Antibody mutations against dephospho-CoA kinase

The target is dephospho-CoA kinase from an Omnitrophica bacterium.

Target sequence: MPTVALTGPLGGGKTTVLNLLKKKGASVYDVDKVIHSYYRDKSSYVYREIKKIFPQVITSRGSILRKKLREVVFNNRRELKKLERIVHPVIMKDLRKWIKNSRGKRKIYVAEVPLLFEKKLHILFDKVVFVYAPKQVILRRVKEKFGLSTPQALSFLSLNQKVKEKIKRSDFVIRNGGSLEDLKAKVDYLWENLLSPKKRGG

Starting antibody Fv, numbered sequentially along each chain: VH: EVQLVQSGAEVKKPGESLKISCRGSGYTSTSDYIGWVRQMPGKGLEWMGIIDLRYSDTRYSPSFQGQVTISADKSINTAYLQWSSLKASDTAMYYCARMTDGKYRGVDYFEYWGQGTLVTVSS VL: DIQMTQSPSSLSASVGDRVTITCRASQSVGFFLNWYQQKPGKTPKLLIYAVSRLQSGVPSRFSGSGSGTDFTLTISSLQPEDFATYYCQQFIYEDDISFGQGTKVEIK

Predicted structure:
Amino acid sequence: MPTVALTGPLGGGKTTVLNLLKKKGASVYDVDKVIHSYYRDKSSYVYREIKKIFPQVITSRGSILRKKLREVVFNNRRELKKLERIVHPVIMKDLRKWIKNSRGKRKIYVAEVPLLFEKKLHILFDKVVFVYAPKQVILRRVKEKFGLSTPQALSFLSLNQKVKEKIKRSDFVIRNGGSLEDLKAKVDYLWENLLSPKKRGG
Amino acid sequence: EVQLVQSGAEVKKPGESLKISCRGSGYTSTSDYIGWVRQMPGKGLEWMGIIDLRYSDTRYSPSFQGQVTISADKSINTAYLQWSSLKASDTAMYYCARMTDGKYRGVDYFEYWGQGTLVTVSS
Amino acid sequence: DIQMTQSPSSLSASVGDRVTITCRASQSVGFFLNWYQQKPGKTPKLLIYAVSRLQSGVPSRFSGSGSGTDFTLTISSLQPEDFATYYCQQFIYEDDISFGQGTKVEIK
């Protein structure tokens, strides 16, 4: 059974696809959930380093305020790099272990991997699935979800670079510009192809 | 059954304006994209641009950016191709085509084509 | 802008011949490559999508192969109704669409 990387621009619908694949029986790696579990675990390396470097995001009860942490790193490359240096090595080590545990299993393993191609992590997986939506759809979703102005949303979307190149390098592409029902149908087709990796051709 | 019906042939003089139409009917797929393709006499197919009827979000080929206007009226499932000032070099067959948002590996293609609109521009 | 170059520009072949048409992209298009057939005086018709997948109703004598930058359309046994112009098309993204210049197939 293949190990699958799920990637794509922010606002493209990756998490929805991941959840649909989980419902079909995939073992999933949700980067956001794993990171959040480290934030809640006060004994974790990630928690301790965030408390040390970003004390302003810690409540009096010791909780990490995710919204405030996001605000600190928004449009601030220096602060974002500090956070990435804490989180990224831990996530990569955990992801590699998760992939290793997938070997020889009769179950499909799917990981949502941000910056898959930029970090050259695609080599760890058997298949790459790229999920995206048209730019205008993403723009509307990002503005609504994060309460951004048009200029802020456009700046945010500038981080979604090289979409055409990533499409060309992917084994499967899902355009999520329609209804949820349309998305479910595309995920059904993807699932069948992952279970039965037959040759292309009619 | 998906059908694309284009407006009839046009005979125009240089400098005149023109708006031709492409009306869709039948199966409503996941894709609301209509592309426009030019074919000059004796020549090949040239992609001009594409429009998402849901949002009137238009993309143009670099060769046609600023040369034509692509627009839509979603309420009547119609796309338009428009010139503000025709040139003799605009003499061509113009096709509309509906994009199919492909399920196989996310590959898109023009599955349904209109019958074409012949535009003749001569003094 | 991705240039699609077909070879040959035209050819003449006899009924029953094996015909091969090539399409070369100026940069990789992956598997986002389609083929269209246009008979004289008719609208274009989708023939093959995703390099090698036949559209419904297309005879099995048509096949496609290739990847990346180099693609081939093959007609294993040319029939009289195959007299047409054939176009490759890259369609990676909604603003990145281009056709090859076409290959005219004449029966003679």
């Amino acid at each position: 059974m293949p190990t699958v990387a799920l990637t794509g621009p922010l606002g493209g619908g990756k998490t929805t696809v991941l959840n649909l694949l989980k419902k079909k029986g995939a073992s999933v790696y949700d980067v956001d959930k794993v990171i959040h579990s480290y934030y809640r675990d006060k004994s974790s390396y990630v928690y301790r380093e965030i408390k040390k470097i970003f004390p302003q995001v810690i409540t009096s009860r010791g909780s990490i305020l995710r919204k405030k942490l996001r605000e600190v790193v928004f449009n601030n490359r220096r602060e974002l790099k500090k956070l990435e240096r804490i989180v990224h090595p831990v996530i990569m080590k955990d992801l590699r272990k998760w992939i290793k545990n997938s070997r020889g299993k009769r179950k499909i393993y799917v990981a949502e991997v941000p910056l898959l191609f930029e970090k050259k992590l695609h080599i760890l997986f058997d298949k790459v699935v790229f999920v995206y939506a048209p730019k205008q759809v993403i723009l509307r979703r990002v503005k609504e979800k994060f309460g951004l102005s048009t200029p802020q949303a456009l700046s945010f979307l500038s981080l979604n670079q090289k979409v055409k190149e990533k499409i060309k390098r992917s084994d499967f592409v899902i355009r999520n510009g329609g209804s949820l029902e349309d998305l479910k149908a595309k995920v059904d087709y993807l699932w069948e192809n992952l279970l039965s990796p037959k040759k292309r051709g009619g | 059954e998906v059908q694309l019906v284009q407006s009839g042939a046009e005979v125009k003089k240089p400098g005149e304006s023109l708006k031709i139409s492409c009306r869709g009917s039948g199966y409503t797929s996941t894709s609301d994209y209509i592309g426009w393709v030019r074919q000059m006499p004796g020549k090949g197919l040239e992609w001009m641009g594409i429009i998402d009827l849901r949002y009137s979000d238009t993309r143009y080929s670099p060769s046609f950016q600023g040369q034509v206007t692509i627009s839509a009226d979603k309420s009547i499932n119609t796309a338009y191709l428009q010139w503000s000032s025709l040139k003799a070099s605009d003499t061509a067959m113009y096709y509309c085509a509906r994009m199919t948002d492909g399920k196989y590996r996310g590959v898109d293609y023009f599955e349904y084509w209109g019958q074409g609109t012949l535009v003749t521009v001569s003094s | 802008d991705i240039q699609m170059t077909q070879s040959p520009s035209s050819l003449s072949a006899s009924v029953g011949d094996r015909v091969t048409i090539t399409c070369r992209a100026s940069q990789s298009v992956g598997f986002f490559l389609n083929w269209y057939q246009q008979k004289p005086g008719k609208t274009p018709k989708l023939l093959i999508y995703a390099v090698s997948r036949l559209q419904s109703g297309v005879p099995s004598r048509f096949s496609g192969s290739g990847s990346g930058t180099d693609f081939t359309l093959t007609i294993s046994s040319l029939q009289p109704e195959d007299f047409a112009t054939y176009y490759c098309q890259q369609f990676i993204y909604e603003d990145d669409i281009s056709f090859g210049q076409g290959t005219k197939v004449e029966i003679k």

All structures and binding effects here are computed, and none is measured.

Problem. Heavy-chain Arg54 hydrogen-bonds to the backbone of target Gly177, and light-chain Ser52 grazes target Gly202. How does a mutant with R54Q and S52D compare with the starting design, our first reference?

Solution. It ranks worse. With no reliable placement, its contacts are unknown, but glutamine may lack the reach or charge that suits Arg54's site.

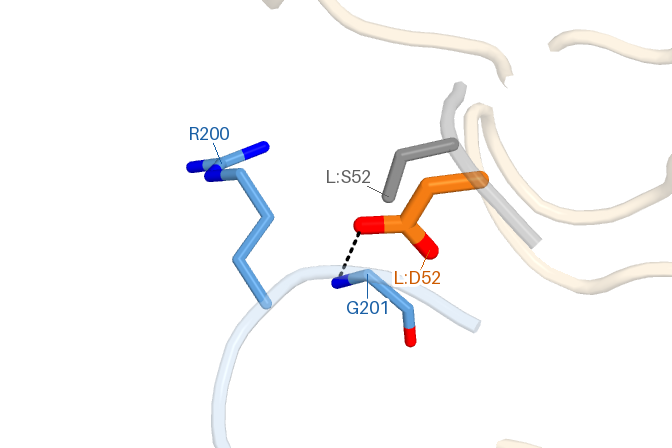
Light-chain S52D near target Arg200 and Gly201, with the old side chain gray, the new one orange and target residues blue. Each close-up shows one of several predicted models, with close polar atoms joined by dashes; only those that persist from model to model count as bonds in the text.

Problem. Heavy-chain Asp108 and light-chain Glu94 both form salt bridges with target Arg175, while light-chain Phe32 rests against target Ile167. What do D108F, E94R and F32Y do together?

Solution. The predicted effect is negative, and the pose is uncertain. Removing two acidic partners of Arg175 while adding a positive charge is a plausible cause.

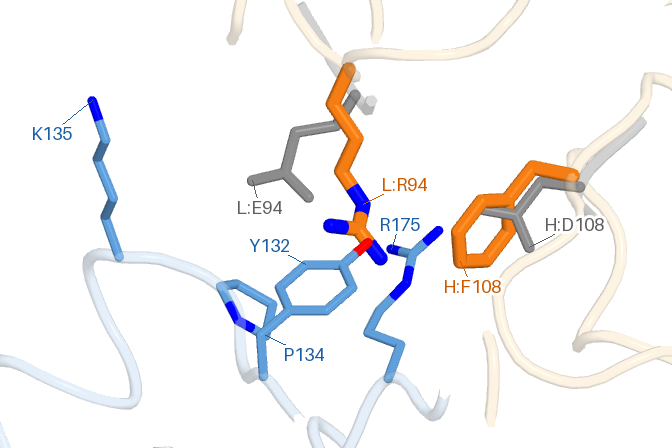
Light-chain E94R and heavy-chain D108F with target Tyr132, Lys135 and Arg175.

Problem. Heavy-chain Tyr55 lies against target Val137 and Arg140, and the backbone of light-chain Ser28 hydrogen-bonds to target Lys168. What follows from Y55K with S28R?

Solution. The calculation disfavors the pair and settles on no dependable pose. Both mutations bring positive charge toward basic target residues, which suggests repulsion.

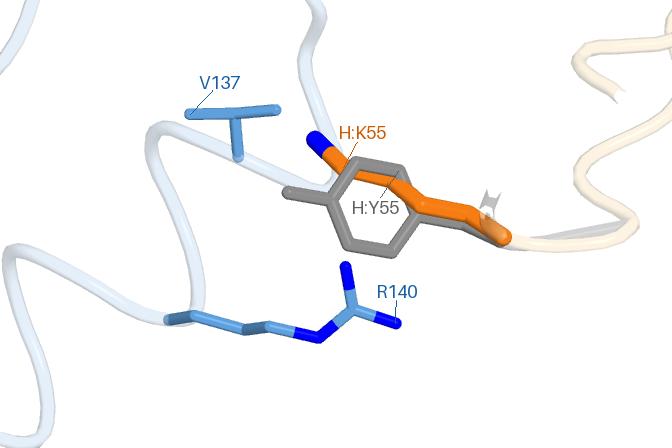
Heavy-chain Y55K with target Val137 and Arg140.

Problem. Heavy-chain Tyr104 contacts target Tyr189 and Arg200, and light-chain Phe32 contacts target Ile167. How do the larger rings of Y104W and F32W fare?

Solution. The modelled interaction gets weaker, with no clear binding mode. Tryptophan may be too bulky at either site.

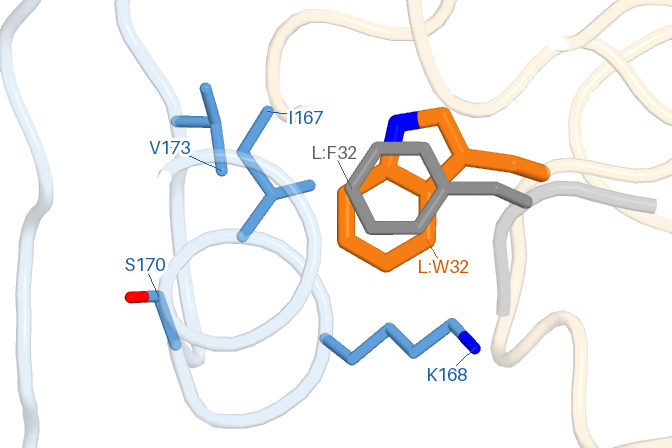
Light-chain F32W with target Ile167, Lys168 and Val173.

Problem. Heavy-chain Asp57 touches target Gln136. Light-chain Tyr93 covers target Tyr132, Val163, Lys164 and Ile167, and light-chain Asp95 pairs with that lysine. What about D57E, Y93Q and D95A?

Solution. This mutant ranks worse and cannot be placed reliably. It gives up a nonpolar surface and an acidic partner for Lys164, and either loss could matter.

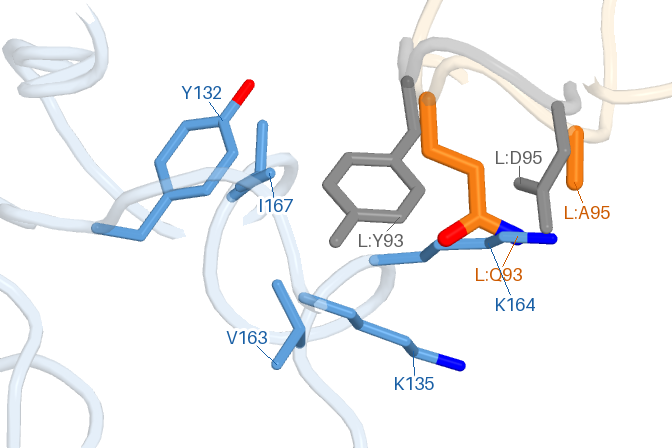
Light-chain Y93Q and D95A with target Tyr132, Val163, Lys164 and Ile167.

Problem. Heavy-chain Arg54 bonds to target Gly177, and light-chain Phe31 leans on target Asp171. What is the effect of R54S with F31N?

Solution. The predicted effect is negative, leaving the pose unresolved. Both side chains shrink, so they may fall short of their partners.

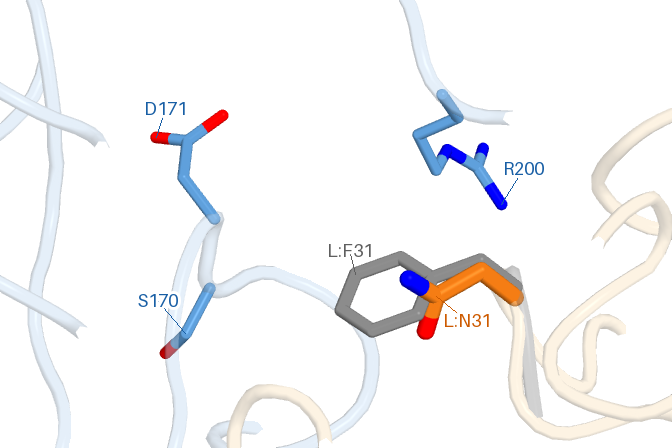
Light-chain F31N with target Ser170 and Asp171.

Problem. Heavy-chain Leu53 has no lasting target contact, heavy-chain Tyr104 meets target Tyr189 and Arg200, and light-chain Phe31 meets target Asp171. How do L53P, Y104F and F31Y perform?

Solution. The calculation favors this mutant, which becomes the reference. Tyr31 keeps the packing and adds a hydrogen bond to the Asp171 backbone. Pro53 makes no steady contact, and Phe104 only brushes target Asn193. The new hydroxyl offers an explanation, although no mutant tests it alone.

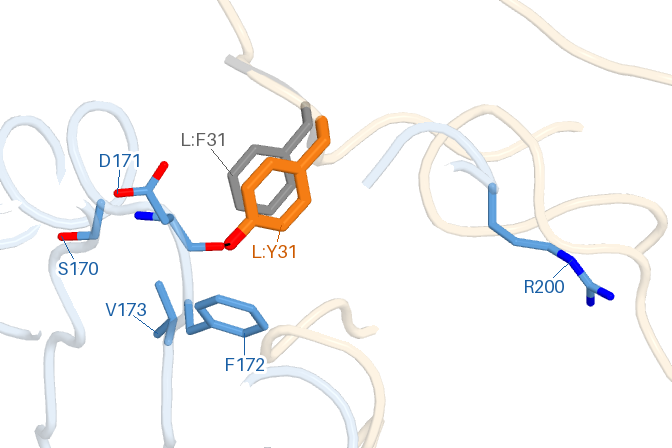
Light-chain F31Y with target Asp171, Phe172 and Val173.

Problem. Heavy-chain Arg105 hydrogen-bonds to the backbone of target Asp171 and lies against target Phe172. Heavy-chain Ser31 and Gly102 lack steady contacts. What happens with S31R, G102R and R105K?

Solution. The mutant ranks worse, without a trustworthy pose. Lysine may not reproduce the contacts of arginine's flat guanidinium group, and the added arginines may crowd a largely basic surface.

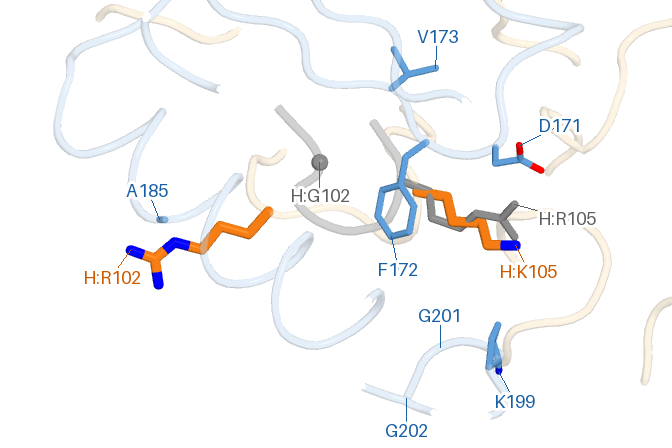
Heavy-chain R105K and G102R with target Asp171, Phe172 and Ala185.

Problem. Heavy-chain Tyr55 contacts target Val137 and Arg140, while light-chain Ser28 and Ile92 both meet target Lys168. Where do Y55L, S28T and I92F lead?

Solution. The modelled interaction gets much weaker, and the placement is unclear. Phenylalanine may overfill position 92, or leucine may miss a polar partner at 55.

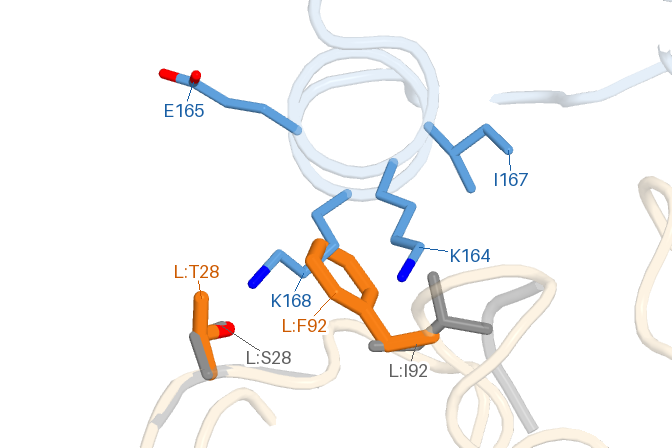
Light-chain I92F and S28T with target Lys164, Ile167 and Lys168.

Problem. Heavy-chain Asp32 has no steady target contact, and light-chain Tyr93 spans target Tyr132, Val163, Lys164 and Ile167. How does D32S with Y93I rank?

Solution. It ranks far better and becomes the reference. Ile93 touches only Lys164, and Ser32 makes no steady contact. The backbones of heavy-chain Thr100 and Asp101 gain hydrogen bonds to target Arg175 and Lys186, though Asp101 also nears the like-charged target Asp182. Light-chain Tyr31 loses target Asp171, and heavy-chain Lys103 loses target Tyr189. These mixed changes do not readily explain so large a gain.

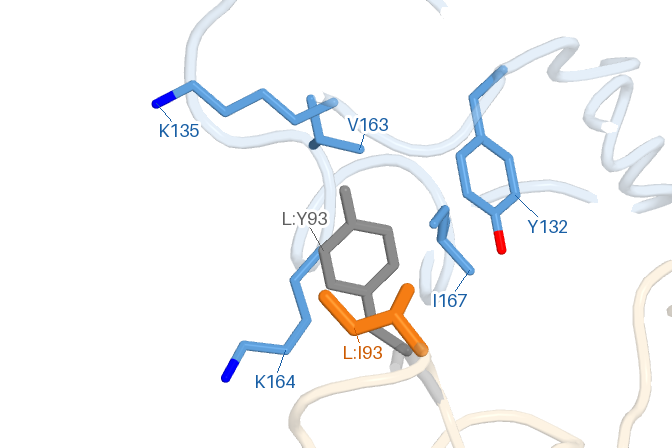
Light-chain Y93I with target Tyr132, Val163, Lys164 and Ile167.

Problem. Heavy-chain Gly106 forms a backbone-to-backbone hydrogen bond with target Val173. Light-chain Ser28 bonds to target Lys168, and light-chain Phe32 contacts target Ile167 and Val173. What do G106E, S28R and F32E bring?

Solution. The predicted effect is strongly negative, with no reliable pose. A side chain at 106 may disturb the backbone pairing, and glutamate at 32 would face nonpolar partners.

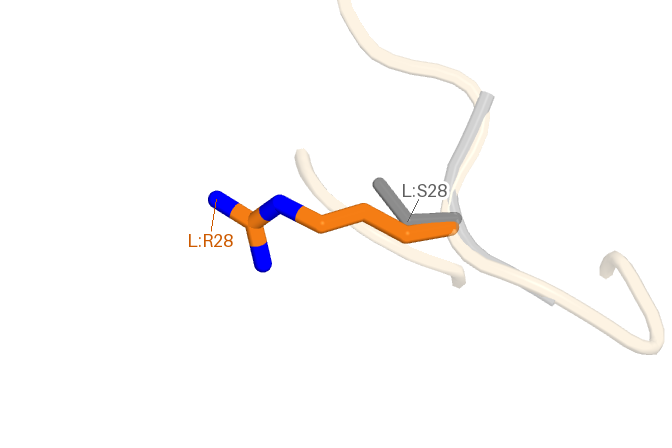
The light-chain S28R mutation in close-up.

Problem. Heavy-chain Tyr55 now touches and hydrogen-bonds to target Arg140, heavy-chain Gly106 pairs with target Val173, and light-chain Ile93 contacts target Lys164. What comes of Y55Q, G106V and I93E?

Solution. The calculation strongly disfavors them and leaves the pose in doubt. Both mutants that replace Gly106 fare poorly, hinting at limited room there, though both carry other mutations.

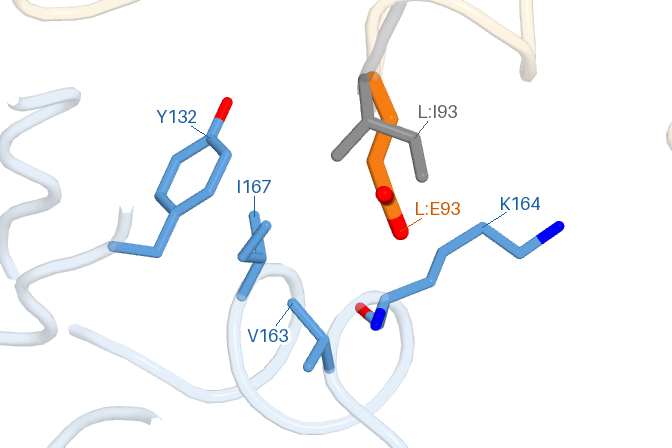
Light-chain I93E with target Tyr132, Lys164 and Ile167.

Problem. Heavy-chain Tyr55 bonds to target Arg140, light-chain Ser52 grazes target Gly202, and light-chain Ile92 lies against target Lys164, Ile167 and Lys168. How do Y55N, S52G and I92V fare?

Solution. The modelled interaction gets stronger, making this the reference. The pose shifts, and Asn55 takes over the bond to target Gly177 from heavy-chain Arg54, which now forms a salt bridge with target Asp182. Val92 keeps its packing and adds a backbone hydrogen bond to target Arg175, while Gly52 has no steady contact. Heavy-chain Lys103 regains target Tyr189 and bonds to target Asn193, although heavy-chain Asp57 and Thr100 lose contacts. The smaller side chains may permit this new seating.

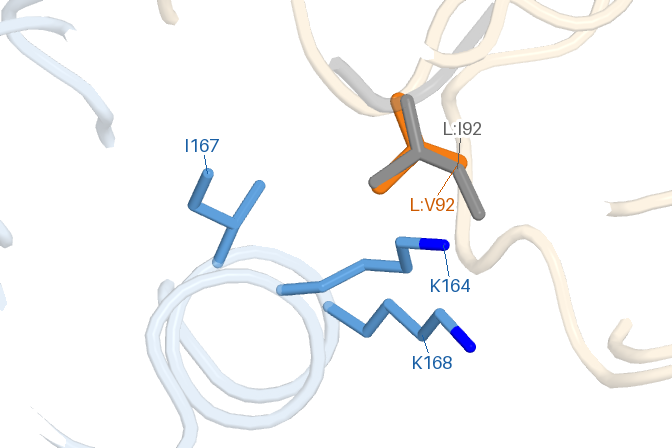
Light-chain I92V with target Lys164, Ile167 and Lys168.

Problem. Light-chain Phe91 skims target Arg175, Val92 has the contacts just described, and Glu94 touches and hydrogen-bonds to target Tyr132. What is the result of F91M, V92I and E94D?

Solution. The mutant ranks far worse. Met91 and Asp94 have no steady contacts, and Ile92 retains only target Lys164. As the pose shifts, heavy-chain Asp101 gains salt bridges to target Arg175 and Lys186, but heavy-chain Lys103 loses its contacts and Arg105 loses its backbone pairing with target Val173. Aspartate may be too short to reach Tyr132. Earlier references accommodate Ile92, so it is an uncertain culprit.

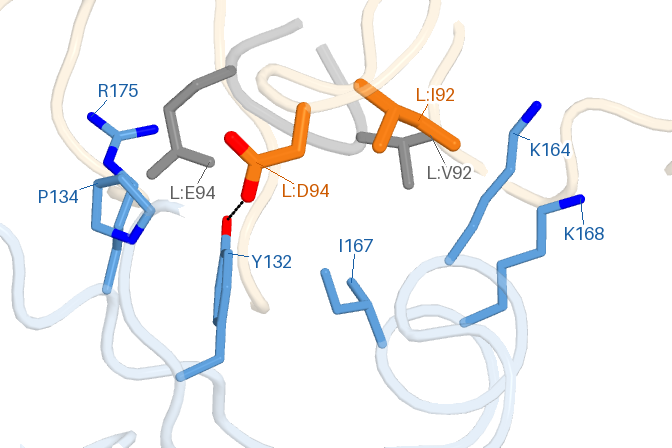
Light-chain V92I and E94D with target Tyr132, Lys164, Ile167 and Arg175.

Problem. Heavy-chain Ser31 brushes target Asp182, and heavy-chain Lys103 rests on target Tyr189 with its backbone bonded to target Asn193. Light-chain Ile93 contacts target Tyr132, Lys164 and Ile167. What about S31G, K103M and I93L?

Solution. The predicted effect is strongly negative, so the reference stays. No dependable pose is available to explain why such modest mutations cost so much.

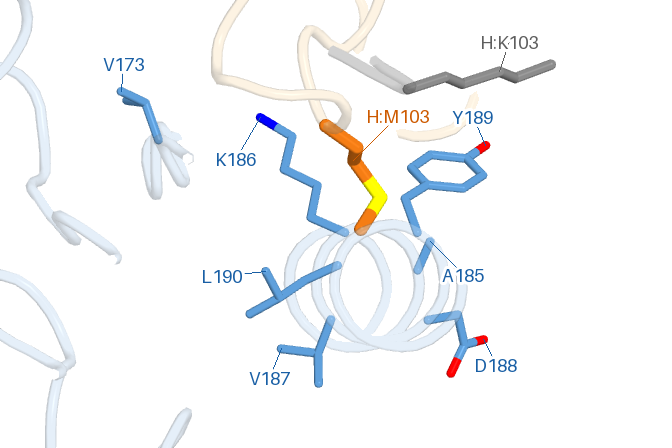
Heavy-chain K103M with target Lys186 and Tyr189.

The best design carries heavy-chain D32S, L53P, Y55N and Y104F with light-chain F31Y, S52G, I92V and Y93I. It ranks far better than the start, and its predicted interface is well defined.

Final sequence: VH: EVQLVQSGAEVKKPGESLKISCRGSGYTSTSSYIGWVRQMPGKGLEWMGIIDPRNSDTRYSPSFQGQVTISADKSINTAYLQWSSLKASDTAMYYCARMTDGKFRGVDYFEYWGQGTLVTVSS VL: DIQMTQSPSSLSASVGDRVTITCRASQSVGYFLNWYQQKPGKTPKLLIYAVGRLQSGVPSRFSGSGSGTDFTLTISSLQPEDFATYYCQQFVIEDDISFGQGTKVEIK

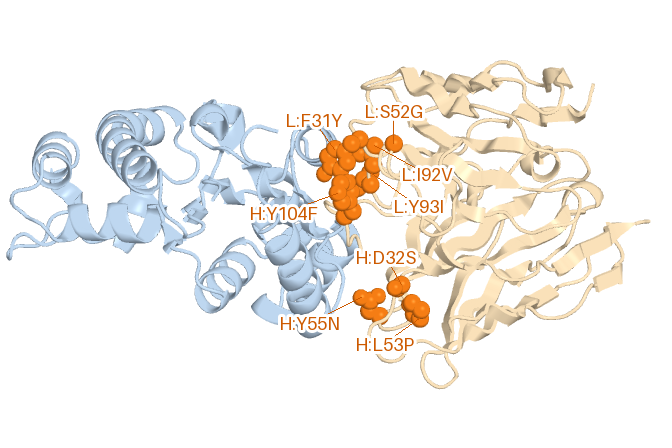
The final complex, with the target pale blue, the antibody pale orange and mutated side chains as orange spheres.

The predictions favor a heavy-chain loop that pairs with the target strand from Phe172 to Arg175, with arginine at 105, glycine at 106 and aspartate at 108 for the salt bridge to Arg175. Heavy-chain Arg54 supplies a countercharge for target Asp182, Asn55 a hydrogen bond to target Gly177, and Lys103 a long side chain against target Tyr189.

On the light chain, they favor compact, branched nonpolar residues at 92 and 93 against target Lys164 and Ile167, phenylalanine at 32 over target Ile167 and Val173, and tyrosine at 31 beside target Asp171. Glu94 reaches target Tyr132, Asp96 pairs with target Lys164, and Gln27 and Ser28 bond to target Lys168.

They argue against extra positive charge near the target's lysines and arginines, removing acidic partners, and adding bulk at heavy-chain 106 or light-chain 32 and 92. Because every mutant combines mutations, each single-position preference remains an inference.